The binder, an antibody Fv, covered a largely helical, acidic face of a DUF1488 domain-containing protein from Parashewanella, together with neighbouring loops. All structures and binding outcomes here were computed, not measured.

Target: MNQSVIFTDSLEFNTKQNTIKFTAQSMGVDIPCYISTKQLSALLNEKVEPEKAMEVAESFRFDIEEHFEEKIDAEEFDENGAVFY

Starting design: VH: EVQLQESGPSLVKPSQTLSLTCSVTGDSIKIYLLSWIRKFPGNKLEYMGYILSSGKTNYHPSLKSRISITRDTSKNQYYLQLNSVTTEDTATYYCARDLIRYWGQGTSVTVSS VL: DIVLTQSPATLSVTPGDSVSLSCRASQSIGTRLHWYQQKSHESPRLLIKYASTLLSGIPSRFSGSGSGTDFTLSINSVETEDFGMYFCQQSRTLPLTFGGGTKLEIK

The predicted pose of the binder on its target:
Amino acid sequence: MNQSVIFTDSLEFNTKQNTIKFTAQSMGVDIPCYISTKQLSALLNEKVEPEKAMEVAESFRFDIEEHFEEKIDAEEFDENGAVFY
Amino acid sequence: EVQLQESGPSLVKPSQTLSLTCSVTGDSIKIYLLSWIRKFPGNKLEYMGYILSSGKTNYHPSLKSRISITRDTSKNQYYLQLNSVTTEDTATYYCARDLIRYWGQGTSVTVSS
Amino acid sequence: DIVLTQSPATLSVTPGDSVSLSCRASQSIGTRLHWYQQKSHESPRLLIKYASTLLSGIPSRFSGSGSGTDFTLSINSVETEDFGMYFCQQSRTLPLTFGGGTKLEIK
């Protein structure tokens, strides 16, 4: 069974913006998906320090990717084709 | 430095409820996913489910009607409750953190009359 | 559920042999396949994450390859400490599932 969206394994942390980039693939096109440490903190109702952000994102990976997939399916892209959490 | 330790009864009678505790030291449980996994006689592993800090859970479909995973952040503990057990629930039970990256030591549970 | 089929069930070898353990998924899981070693009365130990990434502290004689549905764990020149059970596990789709295991034993 083909899925409409597949996430690659890499996560990237941007220290300037305190964001974590997930990369989705749909129909051969890469779709960048971003979640900030503030958004991680809100998701967990706990403060997430930047040095723990990657570990936390890995721990909640399925839930975060499911949210991004829902936005991709709903075509909630910004002007550059990116998805924000 | 993070340590997980399971505790609970080693013997449970059929039809009763199995209750286990996972005690975590070395870090707070508030921001991490916690999973329960079991290993049956014969070396077969089953992922039972997880709980998030938000309280959201996901359970193996075959267990969904009988399983409950809960937590108490003030005690830094997670709990497994498995209702209506049978001899087929005899297994070693593990708690694990970070998509089963960090495992507890395991606790052996026998379901027998 | 995604079924992971490991083969062979038992692999009998002499120390110094090189071996390959197979894990086949019932549908594509990308590279979200992880390998564990478990010795008697111990918790599983993660060896390789995401098909090919070797964990810190794991000997370089271990390696992993594959994507999609076919995955391989290779041990170059088996040592006596390597005997035990090996499990693959997928993290693409919930519920997380494990293979049935391969027992690596001394010939």

Numbering runs sequentially along each chain. Binder residues are labelled heavy-chain or light-chain, and unlabelled residues belong to the target. Each trial was compared with the template, the best design up to that point.

## Trial 1: heavy-chain 99

Heavy-chain Leu99Trp lowered predicted affinity. The leucine, in CDR-H3, had packed against Phe62. Tryptophan offered more aromatic surface but needed more room. The variant could not be placed confidently on the target, so the cause remained uncertain.

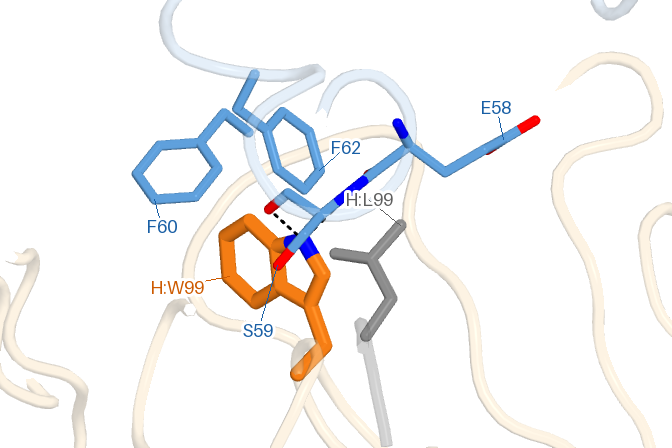
Heavy-chain Leu99Trp near Glu58, Ser59 and Phe62, with the old side chain gray, the new one orange and target residues blue. These views use one predicted model apiece and draw its polar contacts as dashes; the discussion ignores those that don't recur across predictions.

## Trial 2: light-chain 91 and 96

With light-chain Ser91Trp/Leu96Asn, modelled binding deteriorated. Both original CDR-L3 residues had rested against Phe62. Adding bulk at one and polarity at the other may have spoiled the ring's surroundings, although no reliable complex emerged to show this.

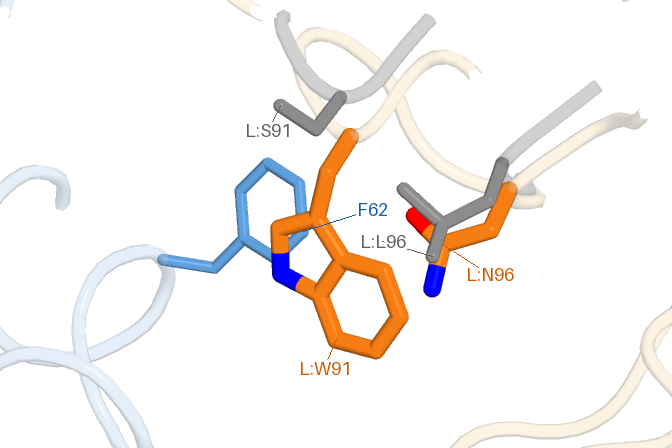
Light-chain Ser91Trp/Leu96Asn beside Phe62.

## Trial 3: heavy-chain 50 and light-chain 92

Heavy-chain Tyr50Arg/light-chain Arg92Met was expected to fall behind the template. The tyrosine had hydrogen-bonded to Asp63, and the original arginine to Gln3 and the Val5 backbone. Methionine could not donate those bonds, and with the binding geometry uncertain, any compensating salt bridge from the new arginine was speculative.

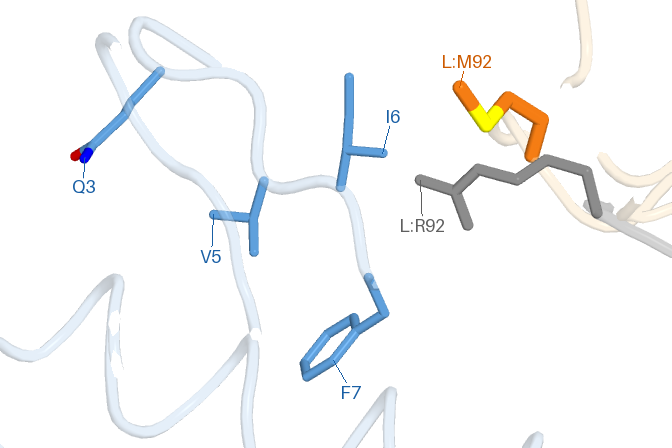
Light-chain Arg92Met near Gln3, Val5, Ile6 and Phe7.

## Trial 4: heavy-chain 33 and 52

Heavy-chain Leu33Gln/Leu52Asn looked like a loss in predicted affinity. The first leucine had packed on Ser59 and bonded to it through its backbone, while the second lay against Phe60 and Asp63. Polar amides probably suited this packing less well, but no trustworthy arrangement was found.

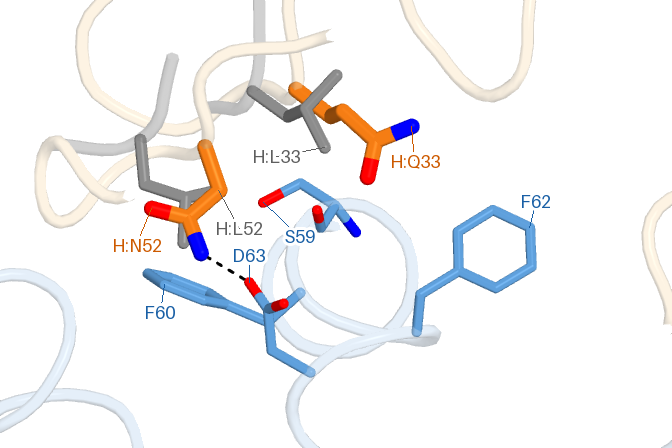
Heavy-chain Leu33Gln/Leu52Asn near Ser59, Phe60, Phe62 and Asp63.

## Trial 5: heavy-chain 54 and 98

Computed affinity dropped with heavy-chain Ser54Tyr/Asp98Arg. The serine had only grazed Leu43, and the aspartate had sat near the similarly charged Glu55. Reversing that charge was chemically plausible, but both replacements were much larger. The variant's placement was unresolved, and neither mutation could be blamed alone.

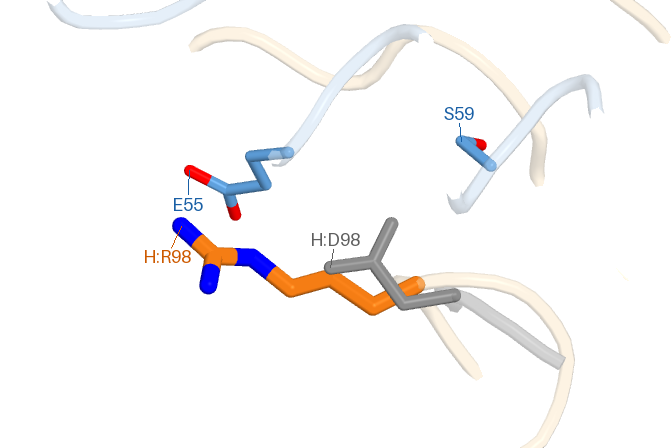
Heavy-chain Asp98Arg near Glu55 and Ser59, with the variant overlaid on the earlier design's pose.

## Trial 6: heavy-chain 30 and 97

Heavy-chain Lys30His/Arg97Lys weakened modelled binding relative to the template. The original residues had formed salt bridges with Glu46 and Glu55, respectively. Histidine is mostly uncharged at neutral pH, and lysine is shorter than arginine, so both bridges may have suffered. The model was too uncertain to tell.

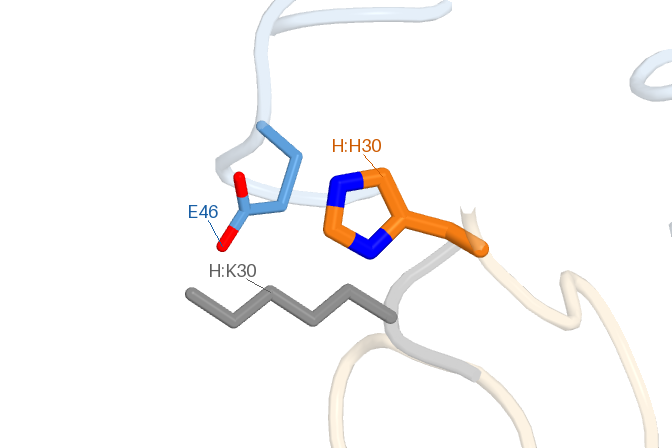
Heavy-chain Lys30His beside Glu46, with the variant overlaid on the earlier design's pose.

## Trial 7: heavy-chain 56 and 99

Heavy-chain Lys56Arg/Leu99Phe came out behind the template in the prediction. The lysine had paired with Asp63 and Glu66, and the leucine had touched Phe62. The mutations preserved positive charge and hydrophobicity, yet gave no dependable complex, leaving the loss unexplained.

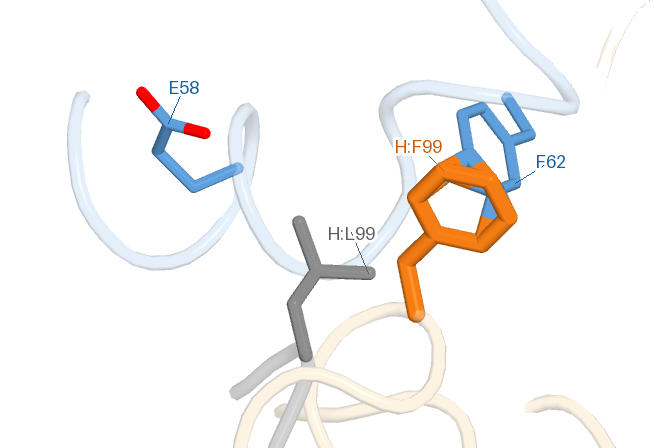
Heavy-chain Leu99Phe near Glu58 and Phe62.

## Trial 8: heavy-chain 32 and light-chain 50

Heavy-chain Tyr32Glu/light-chain Tyr50Gly probably cost affinity, according to the model. The heavy-chain tyrosine had packed on Glu55, where a glutamate risked repulsion. The light-chain tyrosine had packed on Asp9 and hydrogen-bonded to Glu58 and Arg61, using a side chain that glycine lacks. How the variant sat on the target was unclear.

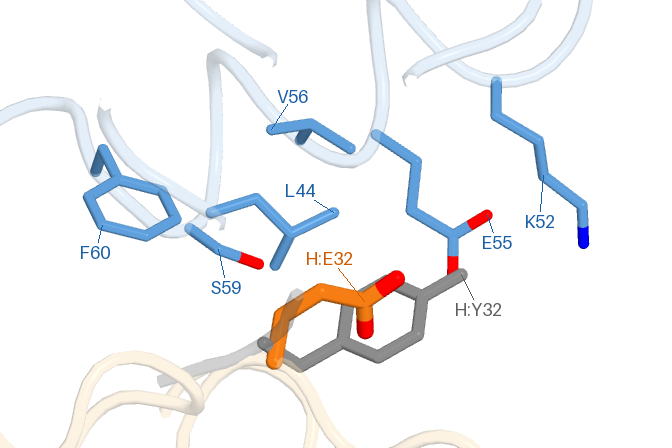
Heavy-chain Tyr32Glu near Lys52, Glu55, Val56 and Ser59.

## Trial 9: heavy-chain 54

Heavy-chain Ser54Asn raised predicted affinity. Where serine had merely brushed Leu43, the longer asparagine in CDR-H2 hydrogen-bonded to its backbone. That bond apparently outweighed the loss of the heavy-chain Lys30 salt bridge to Glu46 and the heavy-chain Leu33 backbone bond to Ser59. This variant became the template.

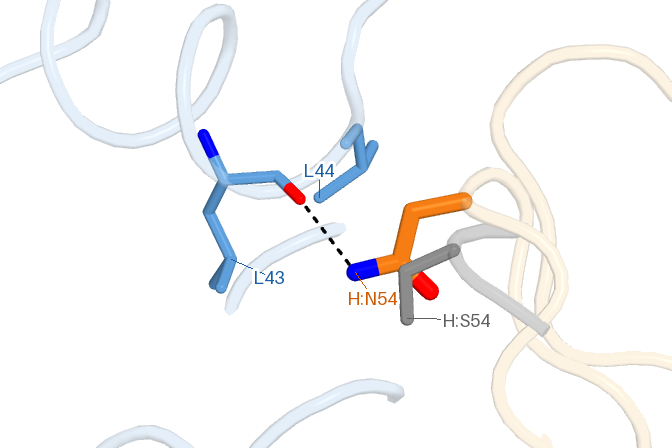
Heavy-chain Ser54Asn beside Leu43 and Leu44.

## Trial 10: heavy-chain 53 and light-chain 30

With heavy-chain Ser53Gly/light-chain Gly30Tyr, modelled binding improved. The new tyrosine packed on Ile6, giving CDR-L1 a hydrophobic contact where glycine had made no steady one. Removing the serine sacrificed its packing and backbone-directed hydrogen bond at Leu44, but may have let the loop settle, since heavy-chain Asn54 now packed on Phe60.

Heavy-chain Tyr32 gained a hydrogen bond to Glu55, and heavy-chain Leu33 recovered its bond to Ser59. Heavy-chain Arg97 and Asp98 lost contact with Glu55, and light-chain Tyr50 lost its bond to Glu58. Both mutations were carried forward, their separate contributions unknown.

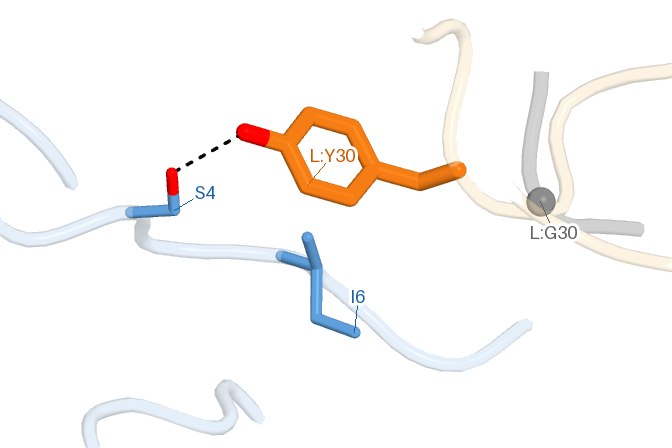
Light-chain Gly30Tyr near Ser4 and Ile6.

## Trial 11: heavy-chain 99 and light-chain 91

Heavy-chain Leu99Trp/light-chain Ser91Leu was predicted to outperform the template. By then, heavy-chain Leu99 had no steady target contact. Tryptophan packed on Phe62 and hydrogen-bonded to the Glu58 backbone, a double role suited to its indole ring. The new light-chain leucine touched Phe62 less than serine had. Heavy-chain Asp98 returned near Glu55, and heavy-chain Tyr32 lost its bond there.

The same tryptophan had fared worse in trial 1, so its value seemed to depend on the accompanying leucine, the intervening mutations, or both. The pair joined the template.

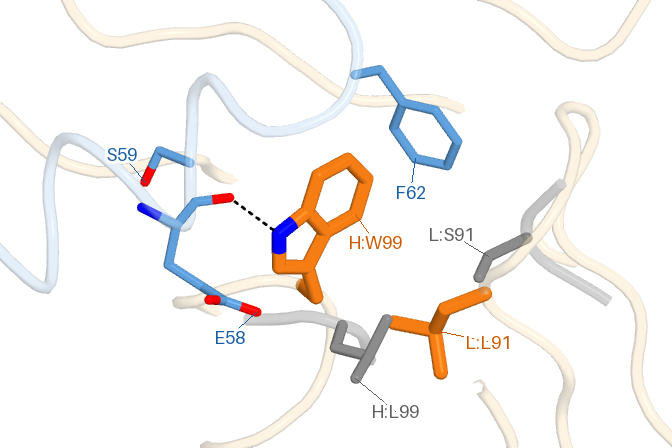
Heavy-chain Leu99Trp/light-chain Ser91Leu near Glu58, Ser59 and Phe62.

## Trial 12: light-chain 30 and 50

Light-chain Tyr30Lys/Tyr50Arg read as a loss in computed affinity. Lysine still packed on Ile6 and added a hydrogen bond to Gln25. Arginine still packed on Asp9 but lacked the tyrosine's bond to Glu58, which the template had regained. Light-chain Arg32 also lost its bond to the Phe7 backbone. The aromatic pair apparently fitted better than flexible positive side chains, despite the nearby acids.

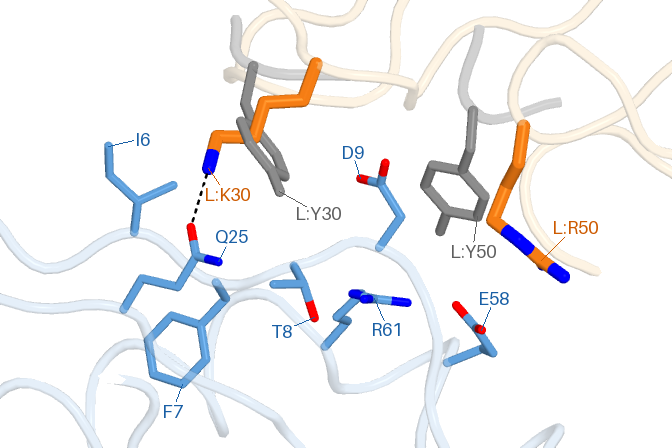
Light-chain Tyr30Lys/Tyr50Arg near Ile6, Asp9, Gln25 and Glu58.

## Trial 13: heavy-chain 33 and light-chain 92

Predicted affinity stayed about level with heavy-chain Leu33Val/light-chain Arg92Phe. Valine exchanged packing on Ser59 for a backbone hydrogen bond. The arginine had only skimmed Val5, Ile6 and Phe62, and phenylalanine skimmed Phe62 alone.

Heavy-chain Ile31 and Tyr32 gained bonds to Ser59 and Glu55, respectively, and heavy-chain Asp98 was no longer close to Glu55. However, heavy-chain Asp27 lost its salt bridge with Lys52. These changes may have cancelled out, and the template was retained.

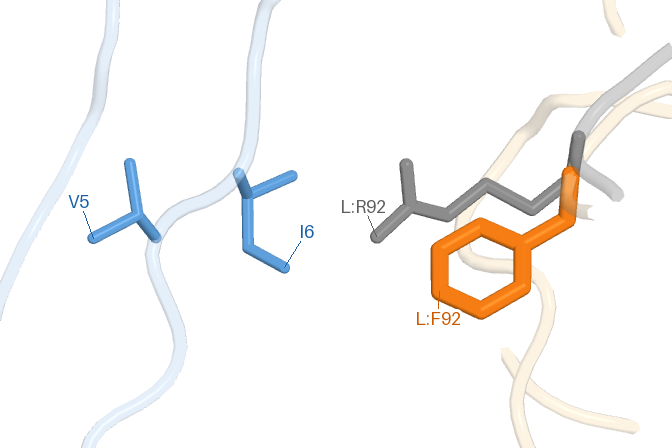
Light-chain Arg92Phe near Val5 and Ile6.

## Trial 14: light-chain 93

Light-chain Thr93Ser left modelled binding essentially unchanged. Both residues made only glancing contact with Phe62, so the missing methyl group probably mattered little. The template kept its threonine.

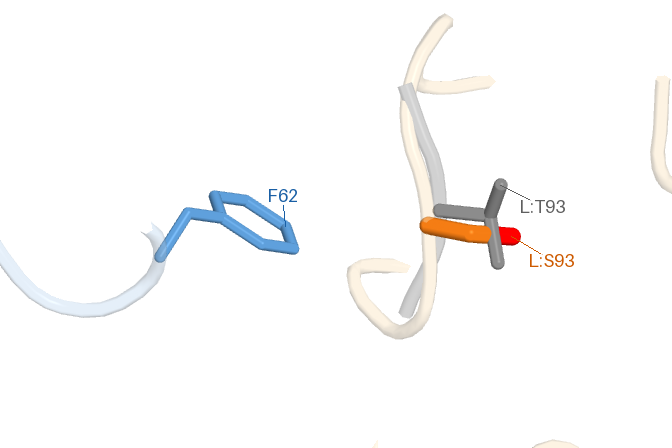
Light-chain Thr93Ser near Phe62.

## Trial 15: heavy-chain 33 and 98

Heavy-chain Leu33Val/Asp98Gly was expected to bind more tightly than the template. Valine both packed on Ser59 and bonded to it through its backbone. Glycine made no steady contact but removed a negative charge beside Glu55. Heavy-chain Ile31 and Tyr32 again gained bonds to Ser59 and Glu55, and heavy-chain Trp99 added packing on Glu58. Heavy-chain Asp27 and Tyr32 lost their links to Lys52.

Relieved repulsion and a closer fit along the helix plausibly explained the gain. The valine had brought no net benefit in trial 13, which hinted at a role for glycine without isolating it. Both mutations were kept.

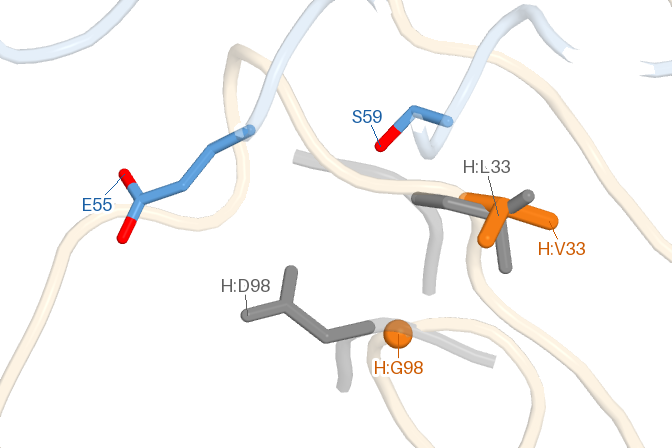
Heavy-chain Leu33Val/Asp98Gly near Glu55 and Ser59.

## The resulting design

The best design came from trial 15 and carried heavy-chain Leu33Val/Ser53Gly/Ser54Asn/Asp98Gly/Leu99Trp and light-chain Gly30Tyr/Ser91Leu. Its predicted binding was far better than the starting design's, and its interface was modelled with confidence.

Final design: VH: EVQLQESGPSLVKPSQTLSLTCSVTGDSIKIYVLSWIRKFPGNKLEYMGYILGNGKTNYHPSLKSRISITRDTSKNQYYLQLNSVTTEDTATYYCARGWIRYWGQGTSVTVSS VL: DIVLTQSPATLSVTPGDSVSLSCRASQSIYTRLHWYQQKSHESPRLLIKYASTLLSGIPSRFSGSGSGTDFTLSINSVETEDFGMYFCQQLRTLPLTFGGGTKLEIK

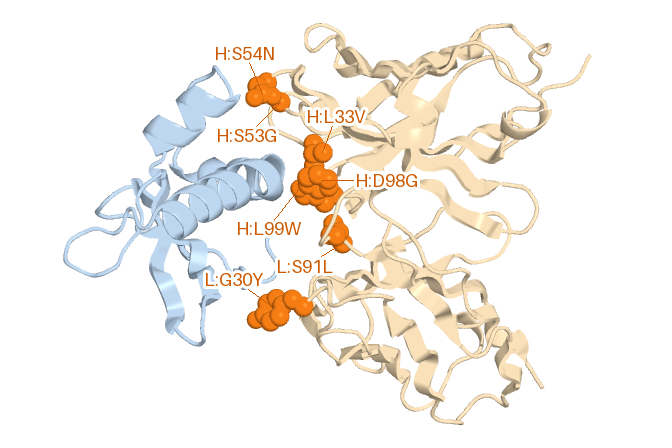
The whole final complex, with the target pale blue, the binder pale orange and side chains that differ from the start as orange spheres.

## What this target wants

The predictions favored hydrophobic cover for the exposed phenylalanines: heavy-chain Trp99 and light-chain Leu94 and Leu96 around Phe62, and heavy-chain Leu52 on Phe60. Heavy-chain Ile31 covered Leu44 and Val56, with a compact heavy-chain Val33 against Ser59. Target backbone groups offered hydrogen bonds to heavy-chain Asn54 at Leu43 and heavy-chain Trp99 at Glu58.

Tyrosines suited heavy-chain 32 at Glu55, light-chain 30 at Ile6, and light-chain 50 at Asp9 and Glu58. Positive charge fitted where it had a definite partner, as with heavy-chain Lys30 at Glu46 and light-chain Arg32 at Asp9 and Glu65. The favored design had glycine at heavy-chain 53 and 98, while light-chain 92 and 93 appeared peripheral.

Although the evidence came mostly from paired mutations, the predictions argued against acidic residues facing Glu55, polar replacements for the packing leucines, and trading interface tyrosines for positive charge simply because the target is acidic.